# Mutating a minibinder against a Burkholderia cenocepacia DUF4376 protein

The target was a DUF4376 domain-containing protein from Burkholderia cenocepacia, or possibly one domain of it. Its binding site was a mostly helical surface that mixed hydrophobic side chains with polar and charged ones.

Target sequence: MQNFIDAATGQVYAFEDDVAVDQVNGVYTFTTAHGVLLDAPDTLQPYTPPEQTQAELVAAAQVIQLSTLSVAYQAALAENVSYTTVAGQVASFQSDDLSVARLSRAVLAYLTTQKTPDGFYWVAADNTQVAFSYADLQGLAAALGAQSESAFTKYQELKAKINAATTVADVVAVTWGAD

Starting binder sequence: MKESEQKKVLEFREILVQFYDALVEAKEKGDEEGVRAIFREYAPQLKQAFREMGEEGKEEMKEILYNFEKVIKLLLGPEFKEVIEEFVREILEA

This is the structural model for those sequences.
């Protein structure tokens, strides 16, 4: 990697080692296999970046990896959940915050009687009306809770691995899909 | 169950509903400290209301409280699992 800095702006440029560098009268030009880079500023000067410690590089990688992991965790929380009713009907249900709030409210509304009205239904992810008993409200709530707890446990384990890593390679290796 | 005992049971359930509604509002705002403050506000009220019930009422409300525990675990997510479990235990031991 060949580093240059634009003395006029302070912007740093990095060129691959196979880029040819020529200097005439203090002006640097850059040539690739495809020709001269015409958009490179004529104010570029050689630049030696400050040396970063391994600890600083690891910490920077950890910030990025934790952010990527957080996105994957949120996606896992939002995955639809398959549930089979007591009557044997299988359907997929949404697990977003609004869907969770609606389900929680329904469980609370029928807590005293532990019985839903005749004809009661719950709406599946494909908008199908699924006949639901109170036991089905509780069963779906348990299924949503199990997905949330499983995802949370995995997230905590992977965060601990990222935070314990001592090399950039070990940080980057920790991904949601790696198990 | 006696009418006076039924009123105590109804009071306990009304406090649970108020507590639930407060939790939903705090969750919608993303107010994690607000959620924790709501647990601290409602715990003494629920403990006192539970303590004042007779054994039949307590047994009935124990089942309701366990179902409520599942509801708020779902609402608040696993980050609050330990807070929720301690809250329920404290009420049941009141």
């Amino acid at each position: 990697m060949q580093n240059f800095i634009d003395a006029a702006t302070g912007q740093v440029y990095a060129f691959e080692d196979d880029v040819a560098v020529d200097q005439v009268n203090g002006v640097y030009t850059f040539t690739t296999a495809h020709g001269v880079l015409l958009d490179a500023p004529d104010t570029l000067q050689p630049y030696t970046p400050p040396e970063q410690t391994q600890a600083e590089l690891v910490a920077a990688a950890q910030v990025i990896q934790l952010s990527t992991l957080s996105v994957a965790y949120q996606a896992a929380l939002a995955e639809n959940v398959s549930y089979t009713t007591v009557a044997g009907q299988v359907a997929s249900f949404q697990s977003d915050d609004l869907s969770v709030a609606r389900l929680s409210r329904a469980v609370l509304a029928y807590l005293t009687t532990q019985k839903t009205p005749d004809g009661f239904y719950w709406v599946a992810a494909d908008n199908t009306q699924v006949a639901f008993s109170y036991a089905d409200l509780q069963g779906l709530a348990a299924a949503l809770g199990a997905q949330s707890e499983s995802a949370f446990t995995k997230y905590q384990e992977l965060k601990a691995k990222i935070n314990a890593a001592t090399t950039v390679a070990d940080v980057v290796a920790v991904t949601w899909g790696a198990d | 169950m006696k009418e006076s005992e039924q009123k105590k049971v109804l009071e306990f359930r009304e406090i649970l509903v108020q507590f639930y509604d407060a939790l939903v509002e705090a969750k919608e705002k993303g107010d994690e400290e607000g959620v924790r403050a709501i647990f601290r506000e409602y715990a003494p009220q629920l403990k006192q209301a539970f303590r004042e019930m007779g054994e039949e009422g307590k047994e009935e409300m124990k089942e309701i409280l366990y179902n409520f525990e599942k509801v708020i675990k779902l609402l608040l997510g696993p980050e609050f699992k330990e807070v929720i479990e301690e809250f329920v235990r404290e009420i049941l031991e009141a």

The binder had 94 residues, and every higher residue number below belongs to the target. Initially, binder helix 1 lay against target S104, R105, L108 and T112, helix 3 covered a hydrophobic stretch including V100, V107 and L111, and the following loop reached F152.

All structures and changes in binding described here were computed, and none was checked by experiment. Each step mutated the incumbent, meaning the best design so far, and was judged against it.

## Step 1: Y20->A

The verdict on Y20->A was improved predicted binding. Tyrosine had rested against target S104, R105 and L108, whereas alanine reached only L108. Target R105 switched its salt bridge from binder D21 to E28, and binder F68 replaced N67 against target L111. The tyrosine may have fitted awkwardly despite its broader contact. The mutation was carried forward.

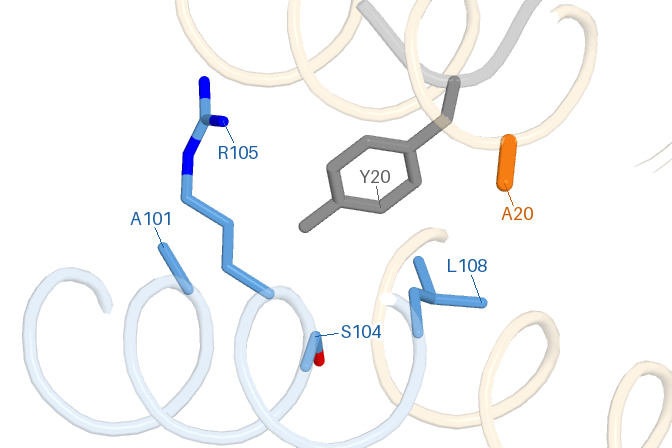
Y20->A is shown with the old side chain in gray, the new one in orange, and target A101, S104, R105 and L108 in blue. These views use one predicted model apiece and draw its polar contacts as dashes; the text goes by what most predictions agree on, which may be fewer bonds.

## Step 2: V71->F

Carrying V71->F, the modelled complex appeared less stable than the incumbent. Valine had nestled against target S104, V107 and L108, but the mutant could not be placed reliably on the target. An aromatic ring was plausibly too bulky for this space, and valine stayed.

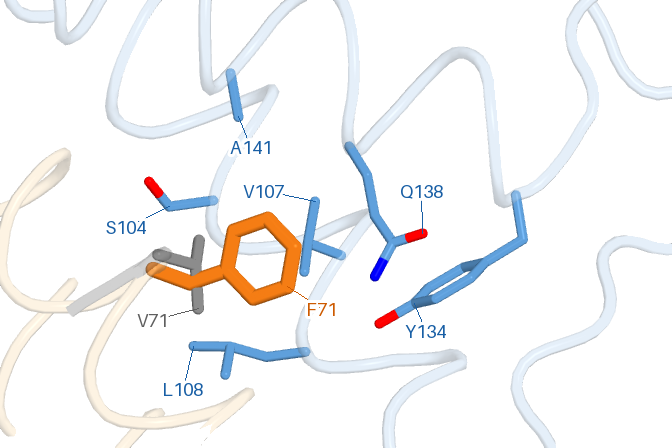
V71->F is shown with target S104, V107, L108, Y134, Q138 and A141.

## Step 3: L75->P + E79->L

Set against the incumbent, L75->P + E79->L was predicted to bind worse. P75 still met target S104, but L79 only grazed target F152, where glutamate had packed. Binder F68 and V71 also lost contact with target L108. Proline lacks a backbone amide hydrogen and may have distorted helix 3, although neither mutation was tested alone. Both were discarded.

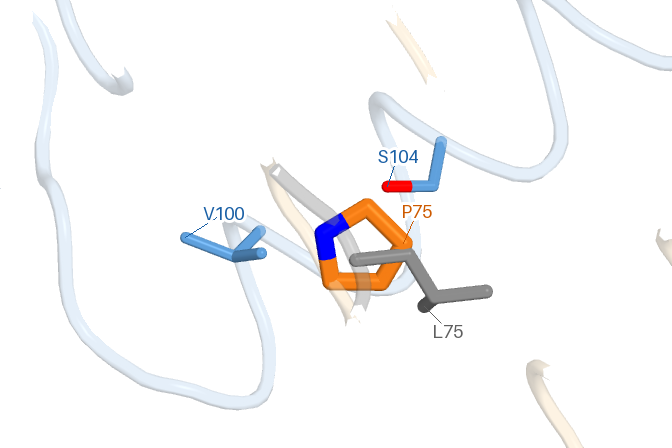
L75->P is shown beside target V100 and S104.

## Step 4: N67->E + K81->I

Following N67->E + K81->I, the binder was expected to hold the target about as tightly as the incumbent. Where asparagine had made only glancing contacts, E67 lay against target L111 and hydrogen-bonded to Q114 and Y134. Isoleucine at 81, however, gave up the salt bridge to target E149. The gain and loss may have cancelled, and the pair was not kept.

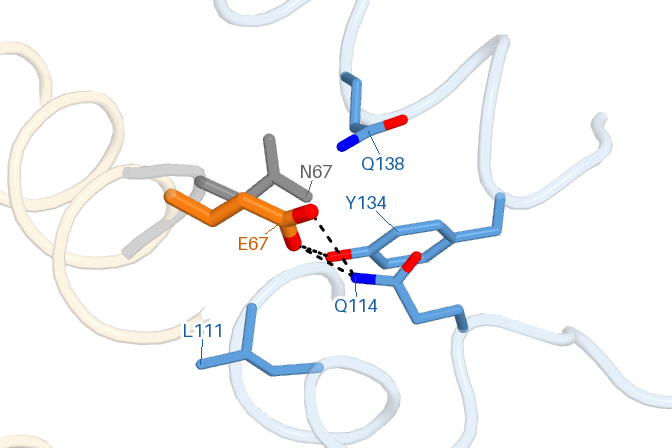
N67->E is shown among target L111, Q114, Y134 and Q138.

## Step 5: V71->M + L74->S

For V71->M + L74->S, the computed verdict was reduced binding. Binder V71 had touched target S104, V107 and L108, while L74 had covered V100, A141 and L144. No dependable arrangement emerged for the mutant. Small, polar serine would be a poor cover for that hydrophobic patch, but methionine could also have contributed. The incumbent stood.

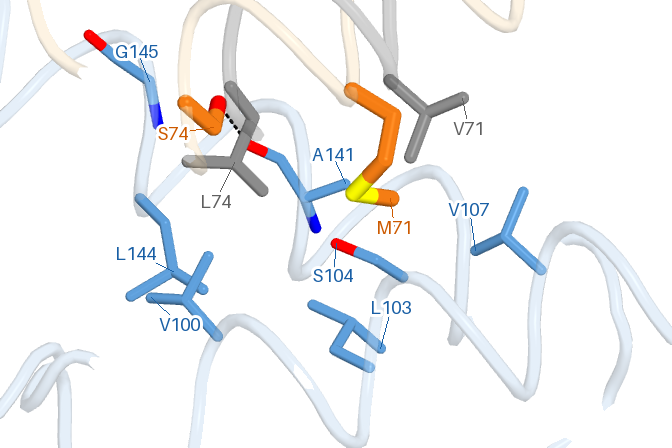
V71->M + L74->S is shown with target V100, L103, S104, V107, A141, L144 and G145.

## Step 6: A20->H + E79->P

With A20->H + E79->P, the predicted complex appeared far more stable than the incumbent. Alanine had reached only target L108; histidine spanned S104, R105 and L108 and hydrogen-bonded to S104. P79 preserved the contact with target F152. Along helix 1, binder V17 met target L108, V24 met A101, and D21 took back the R105 salt bridge from E28.

Histidine may offer a polar ring that fits better than the larger tyrosine, while proline may steady the loop. Their contributions could not be separated, and both were carried forward.

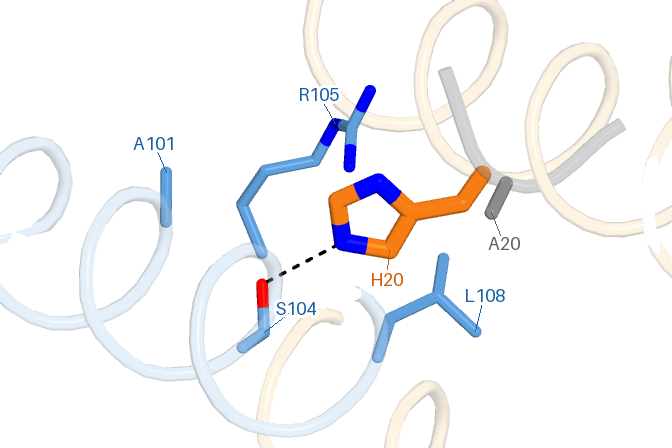
A20->H is shown with target A101, S104, R105 and L108, with the old binder superimposed on the new pose.

## Step 7: K27->V

In the computed comparison with the incumbent, K27->V came out far worse. This helix 1 lysine had formed a salt bridge with target D97, whereas valine found no lasting partner. Because the mutation was made alone, the result suggested that the long, positively charged side chain mattered. Lysine was retained.

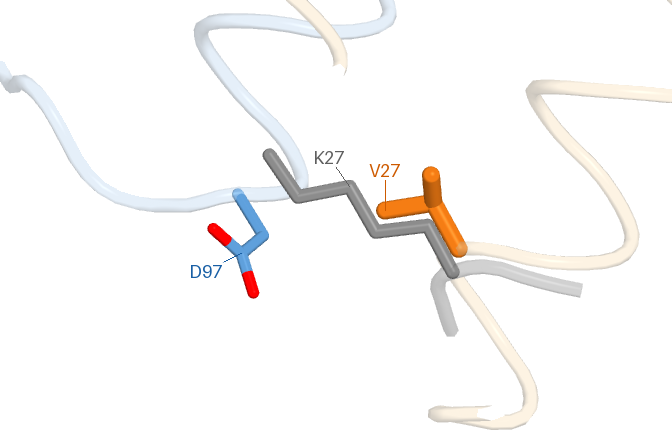
K27->V is shown beside target D97.

## Step 8: E28->K

After E28->K, the binder was predicted to bind about as tightly as before. Glutamate had only brushed target L98, and lysine made no persistent contact. Unlike its neighbour K27, this position apparently contributed little by now, so even a charge reversal was tolerated. It was not adopted.

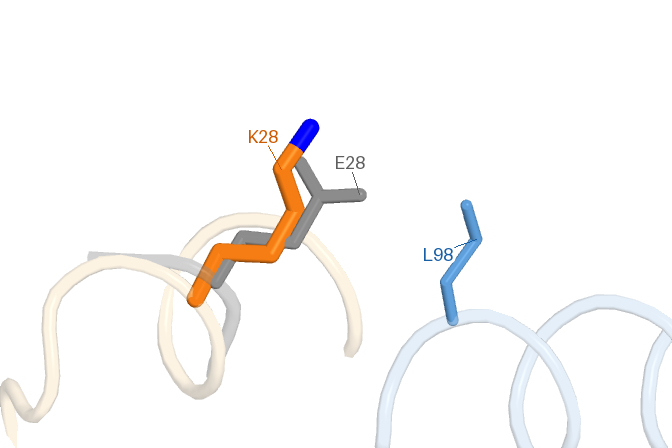
E28->K is shown beside target L98.

## Step 9: H20->E + K27->F

The verdict on H20->E + K27->F was greatly reduced predicted binding. The pair removed both the histidine bonded to target S104 and the lysine paired with target D97, and the mutant's position on the target was uncertain. Losing K27 had already been costly, so the effect of glutamate itself remained unknown. Neither mutation was kept.

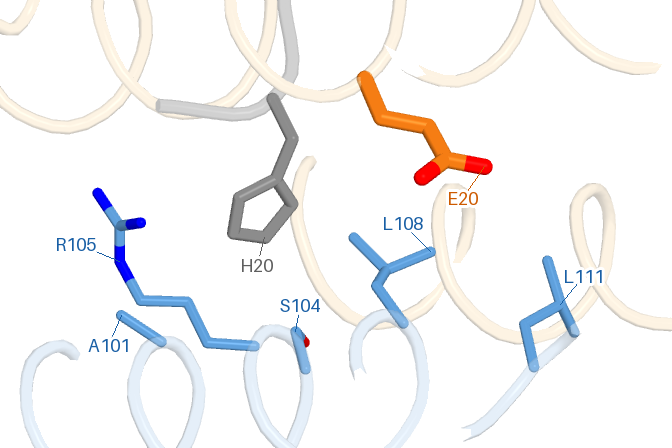
H20->E is shown with target A101, S104, R105, L108 and L111.

## Step 10: H20->M + N67->H

Bearing H20->M + N67->H, the modelled complex looked far less stable than the incumbent. Methionine still touched target S104 and L108 but lacked histidine's hydrogen bond and its contact with R105. H67 lay against target L111, as asparagine had. Binder R13 and K27 also lost their polar links to target T112 and D97, hinting that helix 1 sat less well. The pair was rejected.

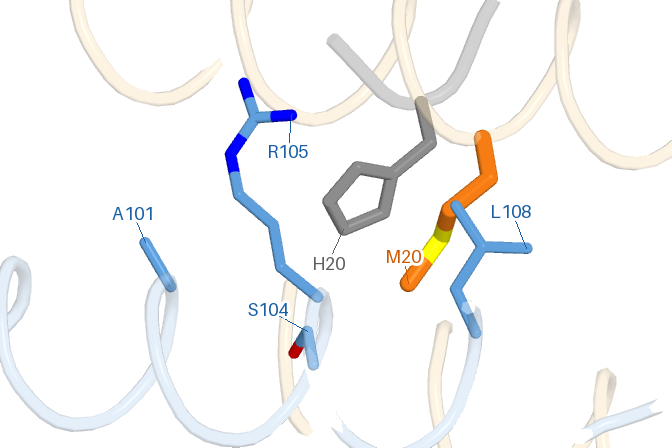
H20->M is shown with target A101, S104, R105 and L108.

## Step 11: D21->F

Relative to the incumbent, D21->F gave far worse predicted binding. Aspartate had formed a salt bridge with target R105, which phenylalanine cannot do. The mutant yielded no trustworthy structure of the complex, so the lost charge pair was a likely explanation only. Aspartate stayed.

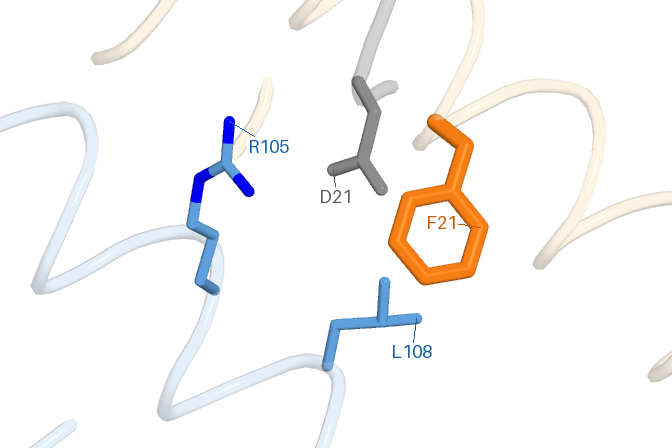
D21->F is shown beside target R105 and L108.

## Step 12: R13->K

Following R13->K, the expected affinity was about that of the incumbent. Arginine in helix 1 had hydrogen-bonded to target T112, whereas lysine merely skimmed L108, A109, L111 and T112. That bond therefore seemed dispensable, at least with the positive charge preserved. The incumbent was unchanged.

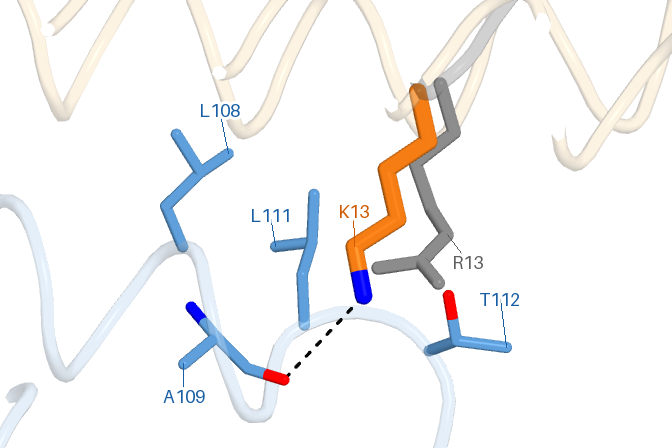
R13->K is shown with target L108, A109, L111 and T112.

## Step 13: R13->L + H20->I

For R13->L + H20->I, the predicted verdict was much weaker binding. Neither aliphatic side chain could supply the former hydrogen bonds to target T112 and S104, and no clear binding geometry was found. Since the T112 bond had seemed dispensable, suspicion fell on the loss of histidine, though this step did not isolate it. Both mutations were dropped.

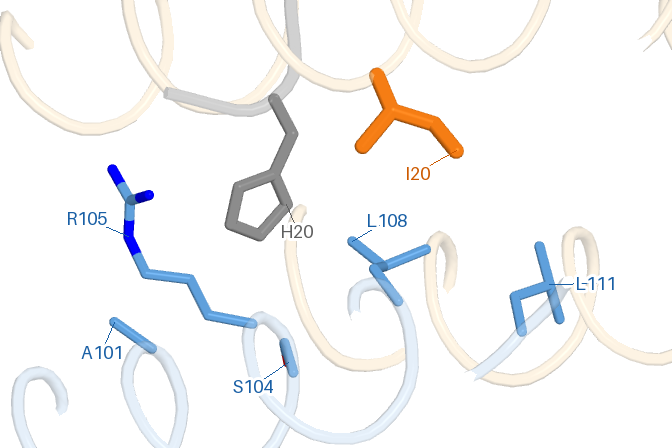
H20->I is shown with target A101, S104, R105, L108 and L111.

## Step 14: V71->F

Carrying V71->F, now alongside H20 and P79, the computed complex appeared far less stable than the incumbent. The ring kept valine's contacts with target S104 and V107 and extended to A141, but binder L74 lost its hold on target L103 and S104. A bulky residue may thus have gained a contact at its neighbour's expense. Valine again stayed.

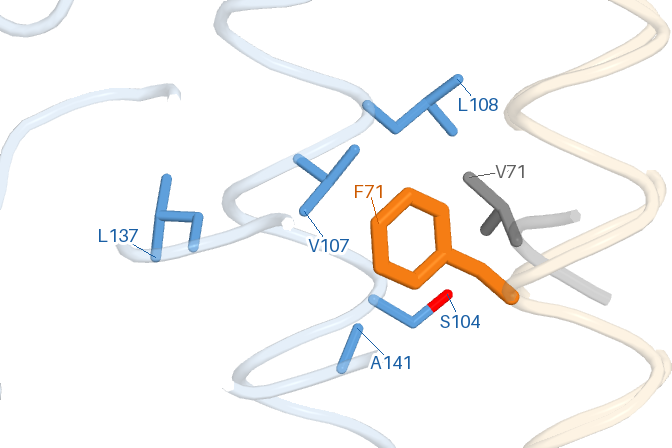
V71->F is shown with target S104, V107, L108, L137 and A141.

## Step 15: I64->W + L75->F

Compared with the incumbent, I64->W + L75->F was predicted to be far worse. Isoleucine had scarcely reached target L111; tryptophan pressed against L108 and L111 and hydrogen-bonded to T112. F75 met target A101, as leucine had. However, the salt bridge from binder D21 to target R105 disappeared, as did the contacts of V24 with A101 and L74 with S104. Extra bulk on helix 3 may have unseated helix 1. The pair was discarded.

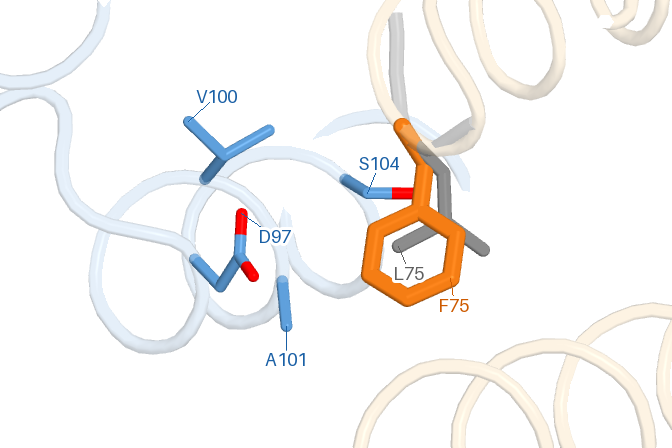
L75->F is shown with target D97, V100, A101 and S104.

## Step 16: L16->Y

After L16->Y, the binder was expected to bind about as tightly as the incumbent. Leucine in helix 1 had hardly touched target L108, while tyrosine leaned on both L108 and L111. Binder R13 meanwhile lost its hydrogen bond to target T112. The added packing brought no evident net benefit, and leucine remained.

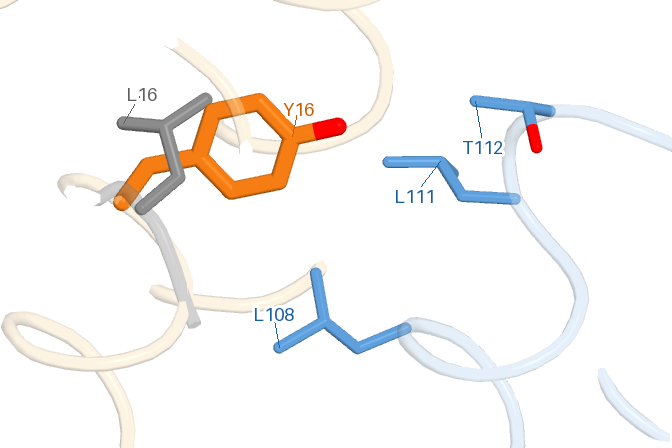
L16->Y is shown with target L108, L111 and T112.

## Step 17: R13->Y + V71->I

The verdict on R13->Y + V71->I was improved predicted binding. In place of arginine's hydrogen bond to target T112, tyrosine bonded to the backbone of L108 and lay across L108, L111 and T112. Isoleucine kept valine's contacts with target S104 and V107 and added L108, consistent with room for modest growth in a branched side chain. Better coverage around L108 may explain the gain, but neither mutation could be credited alone. Both were carried forward.

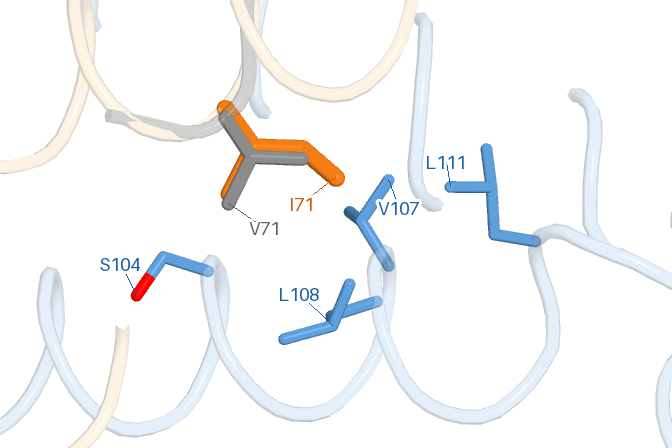
V71->I is shown with target S104, V107, L108 and L111.

## Step 18: P78->F

Against the incumbent, P78->F came out worse in predicted binding. Proline had rested on target S148 and F152, whereas phenylalanine touched E149 and F152. This exchange did not clearly explain the decline, though proline's rigidity may have helped shape the loop. Proline was retained.

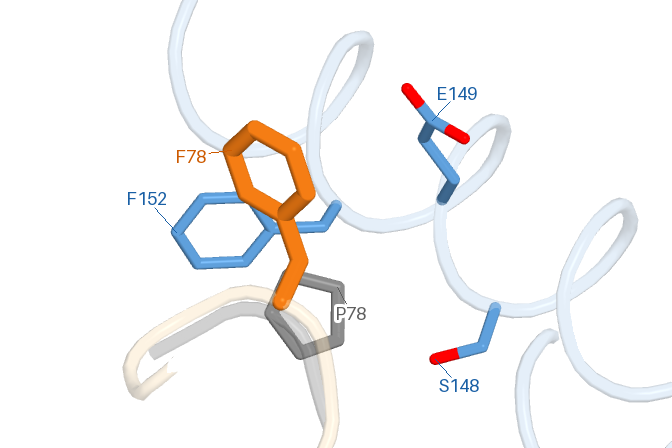
P78->F is shown with target S148, E149 and F152.

## The resulting design: R13->Y + Y20->H + V71->I + E79->P

The best design overall arose in step 17 and was predicted to bind far better than the starting binder.

Final binder sequence: MKESEQKKVLEFYEILVQFHDALVEAKEKGDEEGVRAIFREYAPQLKQAFREMGEEGKEEMKEILYNFEKIIKLLLGPPFKEVIEEFVREILEA

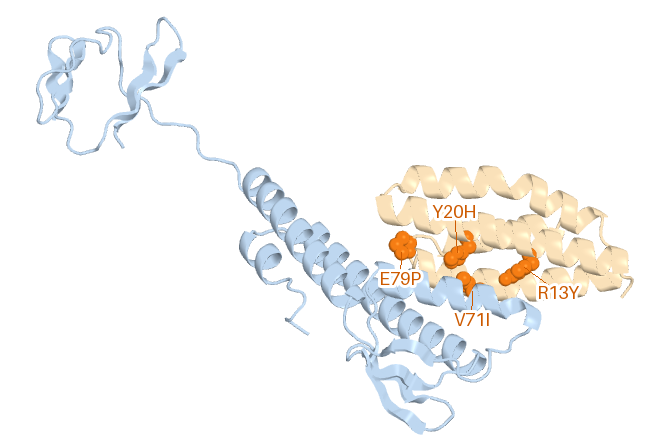
The whole final complex is shown with the target in pale blue, the binder in pale orange, and the side chains that differ from the start as orange spheres.

## What this target wants from a binder

On binder helix 1, the predictions favored specific polar partners: histidine at 20 for target S104, aspartate at 21 for R105, and lysine at 27 for D97. Single mutations supported the two charged residues, whereas histidine was judged only in pairs, as was tyrosine at 13 beside target L108.

On helix 3, they favored medium-sized aliphatic side chains, with isoleucine at 71 against target V107 and L108, leucine at 74 over V100, L103, A141 and L144, and leucine at 75 on A101. Binder V17 and F68 added cover for target L108, and the loop prolines at 78 and 79 met target F152.

The predictions disfavored hydrophobic replacements for the charges at 21 and 27, phenylalanine at 71 or 78, combined bulk at 64 and 75, and every pair that removed H20, L74 or L75. Extra contacts tended not to help when established salt bridges or neighbouring packing were lost in exchange.